Antibody substitutions against a DUF4177 protein

The target is a DUF4177 domain-containing protein from Cyanophyceae.

Target sequence: MYQWEYRTVKFYAQGSLDAGRINEIELEDILNELGARGWELVTILPGTRANGELFDFVAVLKREVNS

Starting antibody Fv, numbered sequentially along its heavy (H:) and light (L:) chains: VH: QVQLVQSGAEVKKPGASVKVSCKASGYTFTDYFLNWMRQAPGQGLEWMGWIYPGNGATTYADKFQGRVTFTLDTSISTAYMELSRLRSDDTAVYYCARILYNIIFVPAYWGQGTLVTVSS VL: DVVMTQSPLSLPVTLGQPASISCRSSQSRLDSDGNPDTHWYLQKPGQSPQLLIYLDDLRASGVPDRFSGSGSGTDFTLKISRVEAEDVGVYYCMQSDNGLITFGQGTKLEIK

This is the structural model for those sequences.
């Protein structure tokens, strides 16, 4: 039986892009680093305006507890 | 590689202003936020705020609101921090730092620091 | 506003022994997503701070694997498996919340 632990990670998009786009290359790099430690991306939730030029997104990740 | 080089040490009297420069190299200056921190002698790190060189937007920590101003000269990839109405407890090393990635807000590349001494 | 509380504030350690530093985060209910990310810095004597750990447990480039981070809820830990002489300095935890940065008070690690 699998047991899961969950975490959230806040990512930011730059407001200068109008759409609040996340830097896709950096996102892939960080997800791969988290993946190397067993974290699997579950979803990315849309964020709200965080602080003027910063738009947040919340990534939800899971990792198996009993390997 | 990413490098931030700050201006030299300053000695000021109470009531004066100081302007510290931070010259960036090794990356596109307008792409990343710059943060300013300070550290009084023997004390911890204190965040002062940030500036986004892409459009000049700023956020100042509440403690410094009304006394600190961040400015830019993008033609020479340089950021400035000006602190006015100095008092003796503003004696500190002042740092600029660039964030690690655009998508995480974590200062990672730090300038060498600028000692500002305010003595009566 | 986030407040970061470190313990201990002073940490004398015998060379070659493990060390552990704790950091507790307060949270703003207005901006809380329940699990803030914590970052760790080392400031060696006479130097600028250097990033050690980001996003709780990711090591920055060039940081030895004897440094590890972990966290759950509002409690976060930096561990050094075997302290070396070059590890002397002040350790800070940090959180960023909506682009607002807060540092812990610092933990001074010394070789005894």
């Amino acid at each position: 039986m699998y047991q899961w632990e969950y975490r959230t990670v806040k990512f930011y998009a730059q407001g200068s892009l109008d759409a609040g786009r996340i830097n896709e290359i950096e996102l892939e790099d960080i997800l791969n680093e988290l993946g190397a430690r067993g974290w699997e991306l579950v979803t990315i939730l849309p964020g709200t305006r965080a602080n003027g030029e910063l738009f947040d997104f919340v990534a939800v990740l899971k990792r198996e507890v009993n390997s | 590689q990413v490098q931030l080089v700050q201006s030299g040490a300053e000695v000021k009297k109470p009531g004066a202003s100081v302007k510290v420069s931070c010259k960036a190299s090794g990356y596109t200056f307008t792409d990343y936020f710059l943060n300013w921190m300070r550290q009084a002698p023997g004390q911890g790190l204190e965040w002062m705020g940030w500036i986004y060189p892409g459009n000049g937007a700023t956020t100042y920590a509440d403690k410094f609101q009304g006394r600190v101003t961040f400015t830019l000269d993008t033609s020479i990839s340089t950021a400035y921090m000006e602190l006015s109405r100095l008092r003796s407890d503003d004696t500190a090393v002042y740092y600029c730092a660039r964030i690690l990635y655009n998508i995480i807000f974590v200062p990672a590349y730090w300038g060498q620091g600028t000692l500002v001494t305010v003595s009566s | 506003d986030v407040v970061m509380t470190q313990s201990p504030l002073s940490l004398p350690v015998t060379l070659g022994q493990p060390a552990s530093i704790s950091c507790r985060s307060s949270q703003s209910r207005l901006d809380s997503d329940g699990n803030p990310d914590t970052h760790w810095y080392l400031q060696k004597p006479g130097q600028s701070p250097q990033l050690l750990i980001y996003l709780d447990d990711l090591r920055a480039s060039g940081v030895p694997d004897r440094f590890s981070g972990s966290g759950s809820g509002t409690d976060f830990t930096l561990k050094i498996s075997r302290v070396e002489a070059e590890d002397v300095g002040v350790y800070y935890c940090m959180q960023s919340d909506n682009g607002l940065i807060t540092f812990g008070q610092g933990t001074k690690l010394e070789i005894k």

All structures and binding outcomes here are computational predictions, not assay results.

How do the substitutions H:isoleucine 103 to tyrosine and L:leucine 100 to serine alter the interaction with the target?

Result: The predicted interaction is diminished, so the starting antibody remains the working design. H:Tyr103 still lies against target Phe11, Leu27 and Ile30, but loses the backbone hydrogen bond to target Glu26, perhaps because the larger ring shifts the loop. L:Ser100 gives up only a glancing contact with target Asn51.

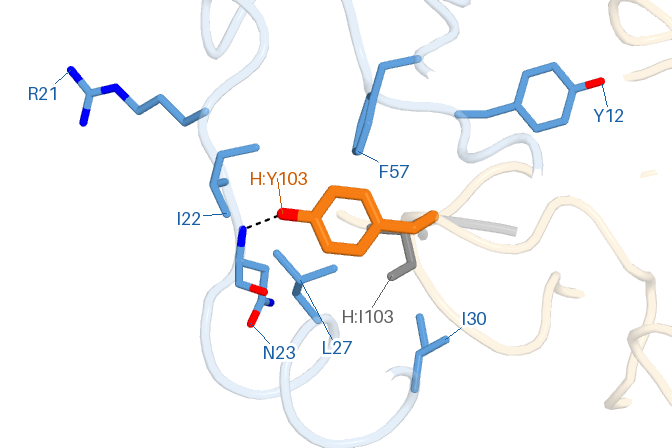
H:isoleucine 103 (gray) to tyrosine (orange), with target Tyr12, Asn23, Leu27 and Ile30 (blue). Here and below, any dashes link polar atoms that lie close in one sampled model; the text counts only contacts that most of the models share.

How would you describe the impact of H:tyrosine 32 to aspartate with L:leucine 58 to threonine?

Result: Negative, most likely, by the prediction. H:Asp32 puts a negative charge near target Glu26. L:Leu58 rested on Glu33, Leu34 and Arg37 of the target helix, whereas threonine only hydrogen-bonds to Arg37. Repulsion, lost packing or both could be responsible.

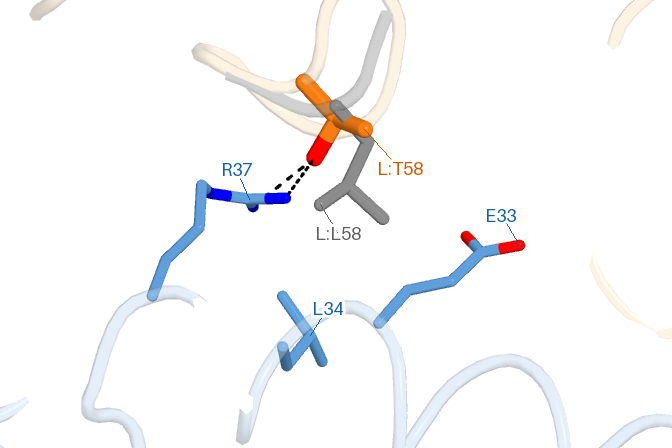
L:leucine 58 to threonine, with target Glu33, Leu34 and Arg37.

Is binding preserved with H:phenylalanine 33 to tyrosine and H:isoleucine 103 to alanine?

Result: Yes, predicted binding is essentially preserved, though neither substitution is kept. H:Tyr33 sits more loosely on target Gln14 and Leu54. H:Ala103 loses the isoleucine's extensive packing but retains backbone hydrogen bonds to target Tyr12 and Glu26, suggesting that these matter more than bulk.

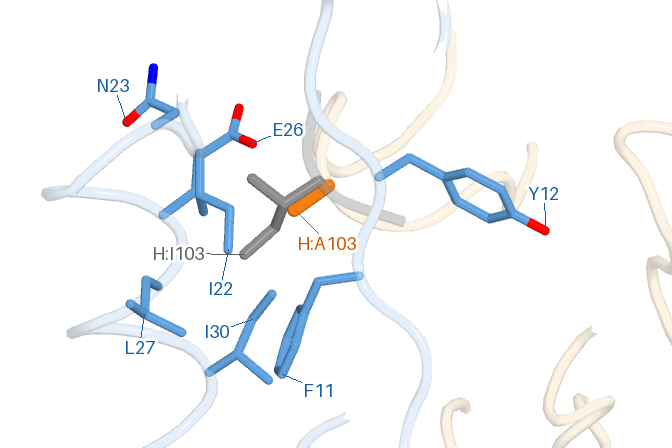
H:isoleucine 103 to alanine, with target Phe11, Tyr12, Glu26 and Ile30.

Does L:leucine 55 to aspartate with L:arginine 59 to tryptophan represent an improvement?

Result: No, a predicted regression. L:Trp59 replaces a like-charge encounter with packing against target Arg37, which looks helpful. But L:Asp55 loses the leucine's contact with target Val9, and a charge beside that hydrophobic strand residue may cost more than the tryptophan returns.

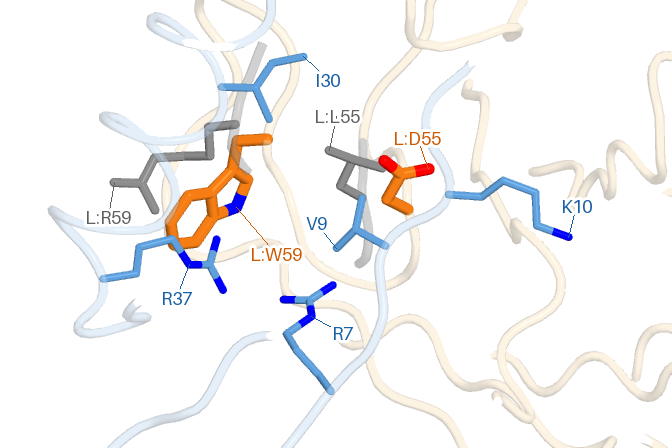
L:leucine 55 to aspartate and L:arginine 59 to tryptophan, with target Arg7, Val9 and Arg37.

What do L:aspartate 57 to glutamate and L:serine 96 to isoleucine do to binding?

Result: They strengthen predicted binding, and this mutant becomes the working design. L:Asp57 formed a salt bridge with target Arg7. Glutamate, one carbon longer, also bridges to target Arg37 and Arg63 and hydrogen-bonds to Trp39. That reach into a basic patch is the likelier cause, since L:Ile96, like the serine, only grazes target Tyr12 here, but neither substitution is tested alone.

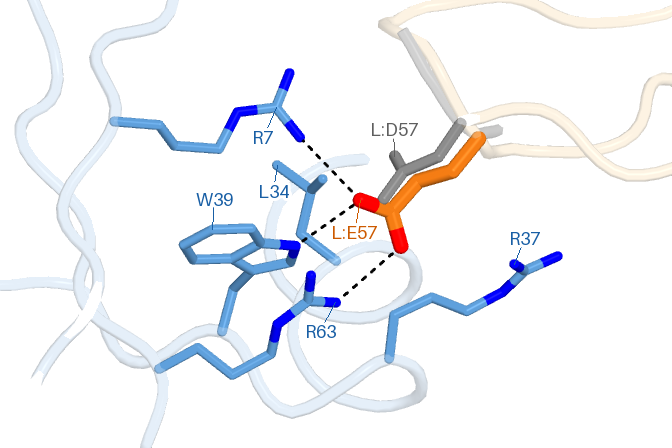
L:aspartate 57 to glutamate, with target Arg7, Arg37, Trp39 and Arg63.

Would you regret ordering L:aspartate 37 to glutamate with L:tyrosine 54 to phenylalanine?

Result: Not really; computed binding is about the same, and the working design stands. This time the longer acid trades a salt bridge with target Arg7 for a hydrogen bond to the backbone of Lys10. L:Phe54 settles against target Ile30, whereas the tyrosine skimmed Glu33.

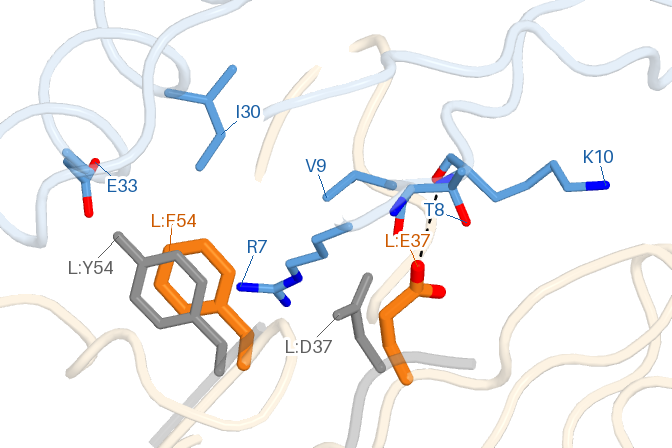
L:aspartate 37 to glutamate and L:tyrosine 54 to phenylalanine, with target Arg7, Lys10, Ile30 and Glu33.

How does H:phenylalanine 33 to tyrosine with H:isoleucine 103 to leucine alter the interaction?

Result: It leaves the modelled interaction essentially unaltered and is not carried forward. H:Tyr33 preserves the ring's contacts with target Gln14 and Leu54. H:Leu103 keeps most of the hydrophobic packing and, like alanine, the backbone bonds to target Tyr12 and Glu26.

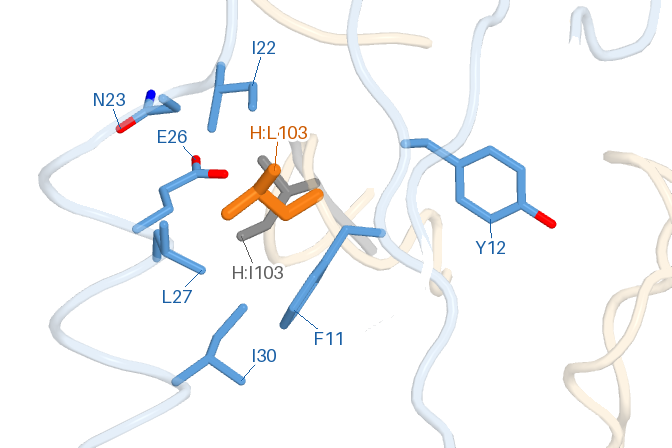
H:isoleucine 103 to leucine, with target Phe11, Tyr12, Glu26 and Leu27.

Is binding preserved with H:phenylalanine 105 to asparagine and L:glutamate 57 to methionine?

Result: No, it is predicted to be reduced. H:Asn105 loses the ring's packing against target Tyr12 and Leu54. L:Met57 still reaches target Arg7, Arg37 and Trp39, but without a charge it forms no salt bridges. Either loss could explain the decline.

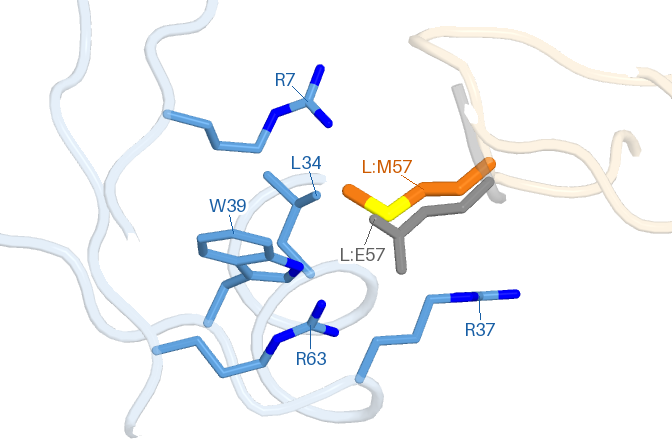
L:glutamate 57 to methionine, with target Arg7, Arg37, Trp39 and Arg63.

Is the mutant carrying H:isoleucine 103 to lysine and L:aspartate 33 to glutamine an improvement?

Result: No, a computed regression. H:Lys103 gains a salt bridge to target Asp18 but leaves Leu27 and Ile30. Like tyrosine, it loses the backbone bond to target Glu26, a plausible shared cause. L:Gln33 also drops a backbone hydrogen bond to target Lys10.

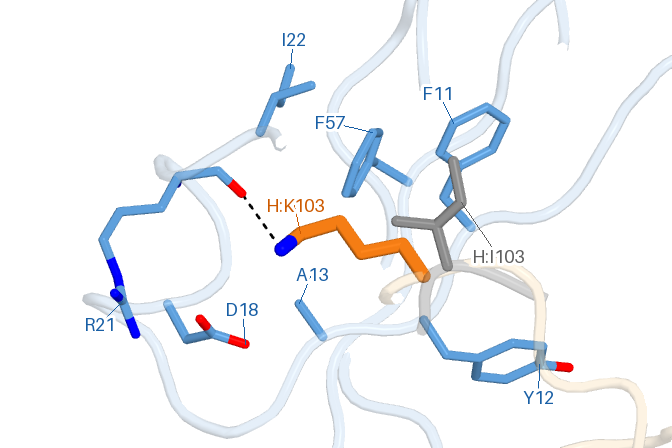
H:isoleucine 103 to lysine, with target Phe11, Tyr12, Asp18 and Arg21.

What do L:asparagine 35 to glutamate and L:aspartate 37 to tyrosine do to binding?

Result: They weaken predicted binding. L:Glu35 reaches target Lys10 and Tyr12, where asparagine made no lasting contact. L:Tyr37 exchanges the salt bridge to target Arg7 for packing and hydrogen bonds at Thr8 and Val9. The L:Glu37 mutant lost that bridge without penalty, so the contacts do not readily explain this outcome.

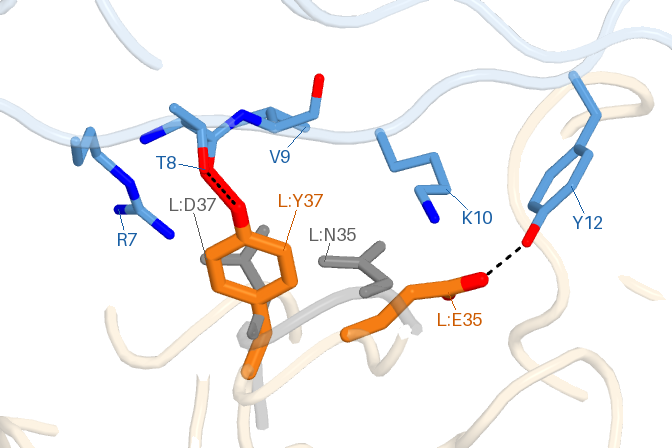
L:aspartate 37 to tyrosine and L:asparagine 35 to glutamate, with target Arg7, Thr8, Val9, Lys10 and Tyr12.

Would you regret ordering H:tyrosine 52 to glutamate with L:glycine 34 to aspartate?

Result: Not really; expected binding holds steady, and neither is kept. H:Glu52 surrenders the tyrosine's hydrogen bond and packing with target Gln14, while L:Asp34 gains a salt bridge to target Lys10. The effects may cancel.

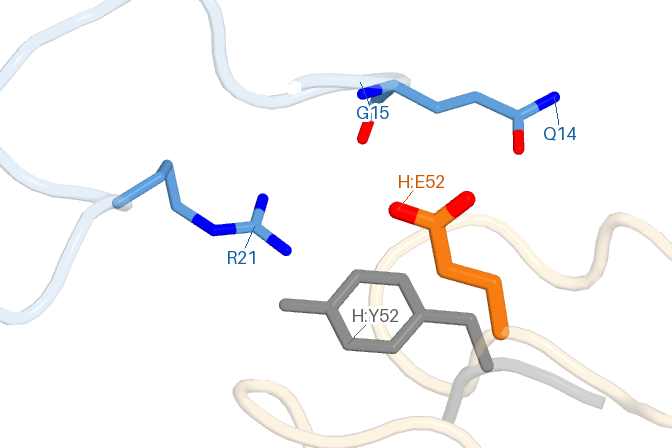
H:tyrosine 52 to glutamate, with target Gln14, Gly15 and Arg21.

How do H:tyrosine 101 to lysine and L:glycine 34 to valine alter the interaction?

Result: The predicted interaction is enhanced, and both join the working design. H:Lys101 stays against target Glu26 but leaves Ile30, which L:Leu55 now contacts. L:Val34 loses the glycine's faint touch on target Lys10. A positive charge may suit a target helix bearing Glu26, Asp29 and Glu33, but the lysine shows no salt bridge, and the cause remains uncertain.

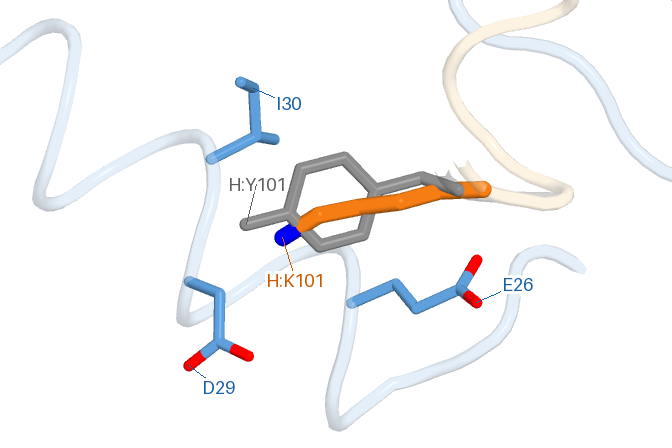
H:tyrosine 101 to lysine, with target Glu26, Asp29 and Ile30.

How would you describe the impact of L:isoleucine 96 to proline with L:asparagine 98 to proline?

Result: Negligible, most likely, in the prediction, and the working design stands. L:Ile96 by now rests against target Tyr12, and proline loosens that contact. L:Pro98 may compensate by packing against target Tyr12 and Leu54, whereas asparagine only brushed Ala50 and Asn51.

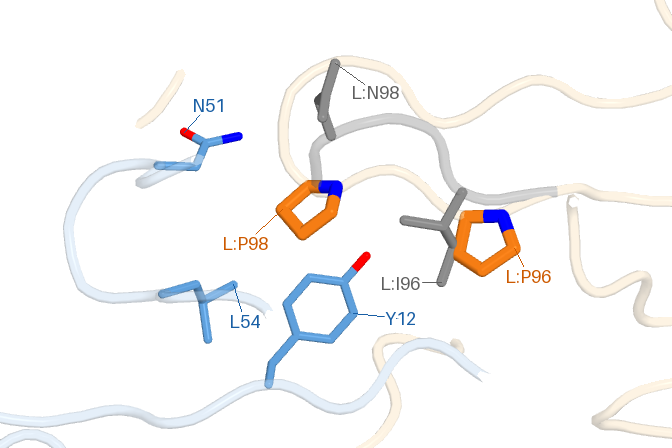
L:asparagine 98 to proline and L:isoleucine 96 to proline, with the old binder laid onto the new pose beside target Tyr12, Asn51 and Leu54.

Is binding preserved with H:isoleucine 104 to methionine and L:leucine 58 to glycine?

Result: No, modelled binding is reduced. H:Met104 keeps target Ile30 but loses Phe11. L:Gly58 has no side chain to cover target Leu34 and Arg37, and neighbouring L:Leu55 and L:Glu57 lose backbone hydrogen bonds. Both mutants lacking L:Leu58 fare worse, suggesting that its packing matters, though each carries a second substitution.

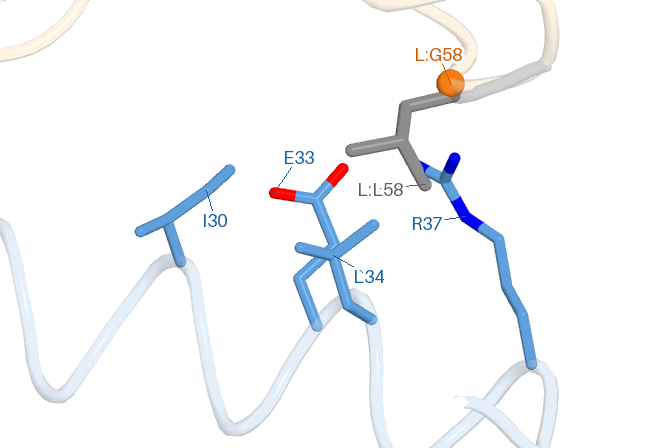
L:leucine 58 to glycine, with target Ile30, Glu33, Leu34 and Arg37.

Does L:aspartate 33 to glutamine with L:isoleucine 96 to valine represent an improvement?

Result: No; predicted binding is neither better nor worse, and neither is kept. L:Val96 maintains the packing against target Tyr12. L:Gln33 loses a salt bridge to target Lys10 but also removes a like charge near target Asp56, possibly an even trade. This tolerance hints that H:Lys103 was the costlier half of their earlier pairing.

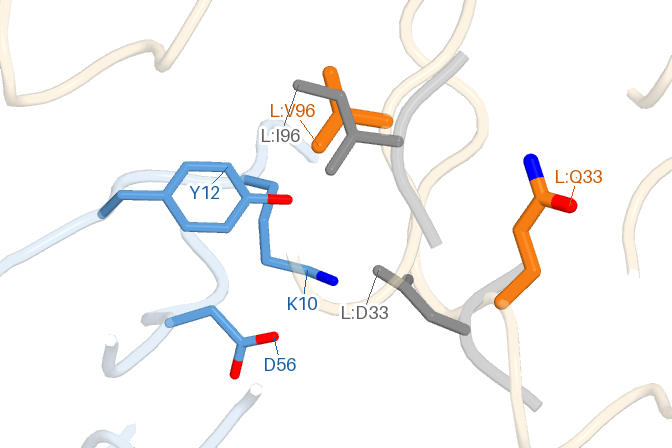
L:aspartate 33 to glutamine and L:isoleucine 96 to valine, with target Lys10, Tyr12 and Asp56.

The best design carries H:Lys101, L:Val34, L:Glu57 and L:Ile96, and is predicted to bind far better than the starting antibody, with a confidently modelled interface.

Final sequence: VH: QVQLVQSGAEVKKPGASVKVSCKASGYTFTDYFLNWMRQAPGQGLEWMGWIYPGNGATTYADKFQGRVTFTLDTSISTAYMELSRLRSDDTAVYYCARILKNIIFVPAYWGQGTLVTVSS VL: DVVMTQSPLSLPVTLGQPASISCRSSQSRLDSDVNPDTHWYLQKPGQSPQLLIYLDELRASGVPDRFSGSGSGTDFTLKISRVEAEDVGVYYCMQIDNGLITFGQGTKLEIK

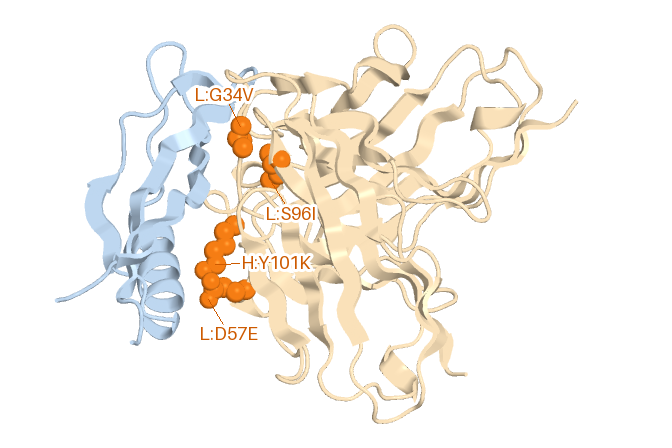
The final complex, with the target pale blue, the binder pale orange and side chains that differ from the start as orange spheres.

What, then, does this target want? On the light chain, the predictions favor a long acidic side chain, L:Glu57, reaching target Arg7, Arg37 and Arg63. They favor hydrophobic neighbours for it: L:Leu55 on target Val9 and Ile30, and L:Leu58 on target Leu34 and Arg37.

In the third heavy-chain loop, they favor an aliphatic residue such as H:Ile103 that keeps its backbone bonded to target Tyr12 and Glu26, hydrophobic H:Ile104 on target Phe11, and aromatic H:Phe105 on target Tyr12 and Leu54. H:Lys101 may help beside the acidic helix.

They disfavor tyrosine or lysine in place of H:Ile103, small or polar replacements for L:Leu55, L:Leu58 and H:Phe105, and an acid beside target Glu26. Because every mutant pairs two substitutions, each of these preferences remains an inference.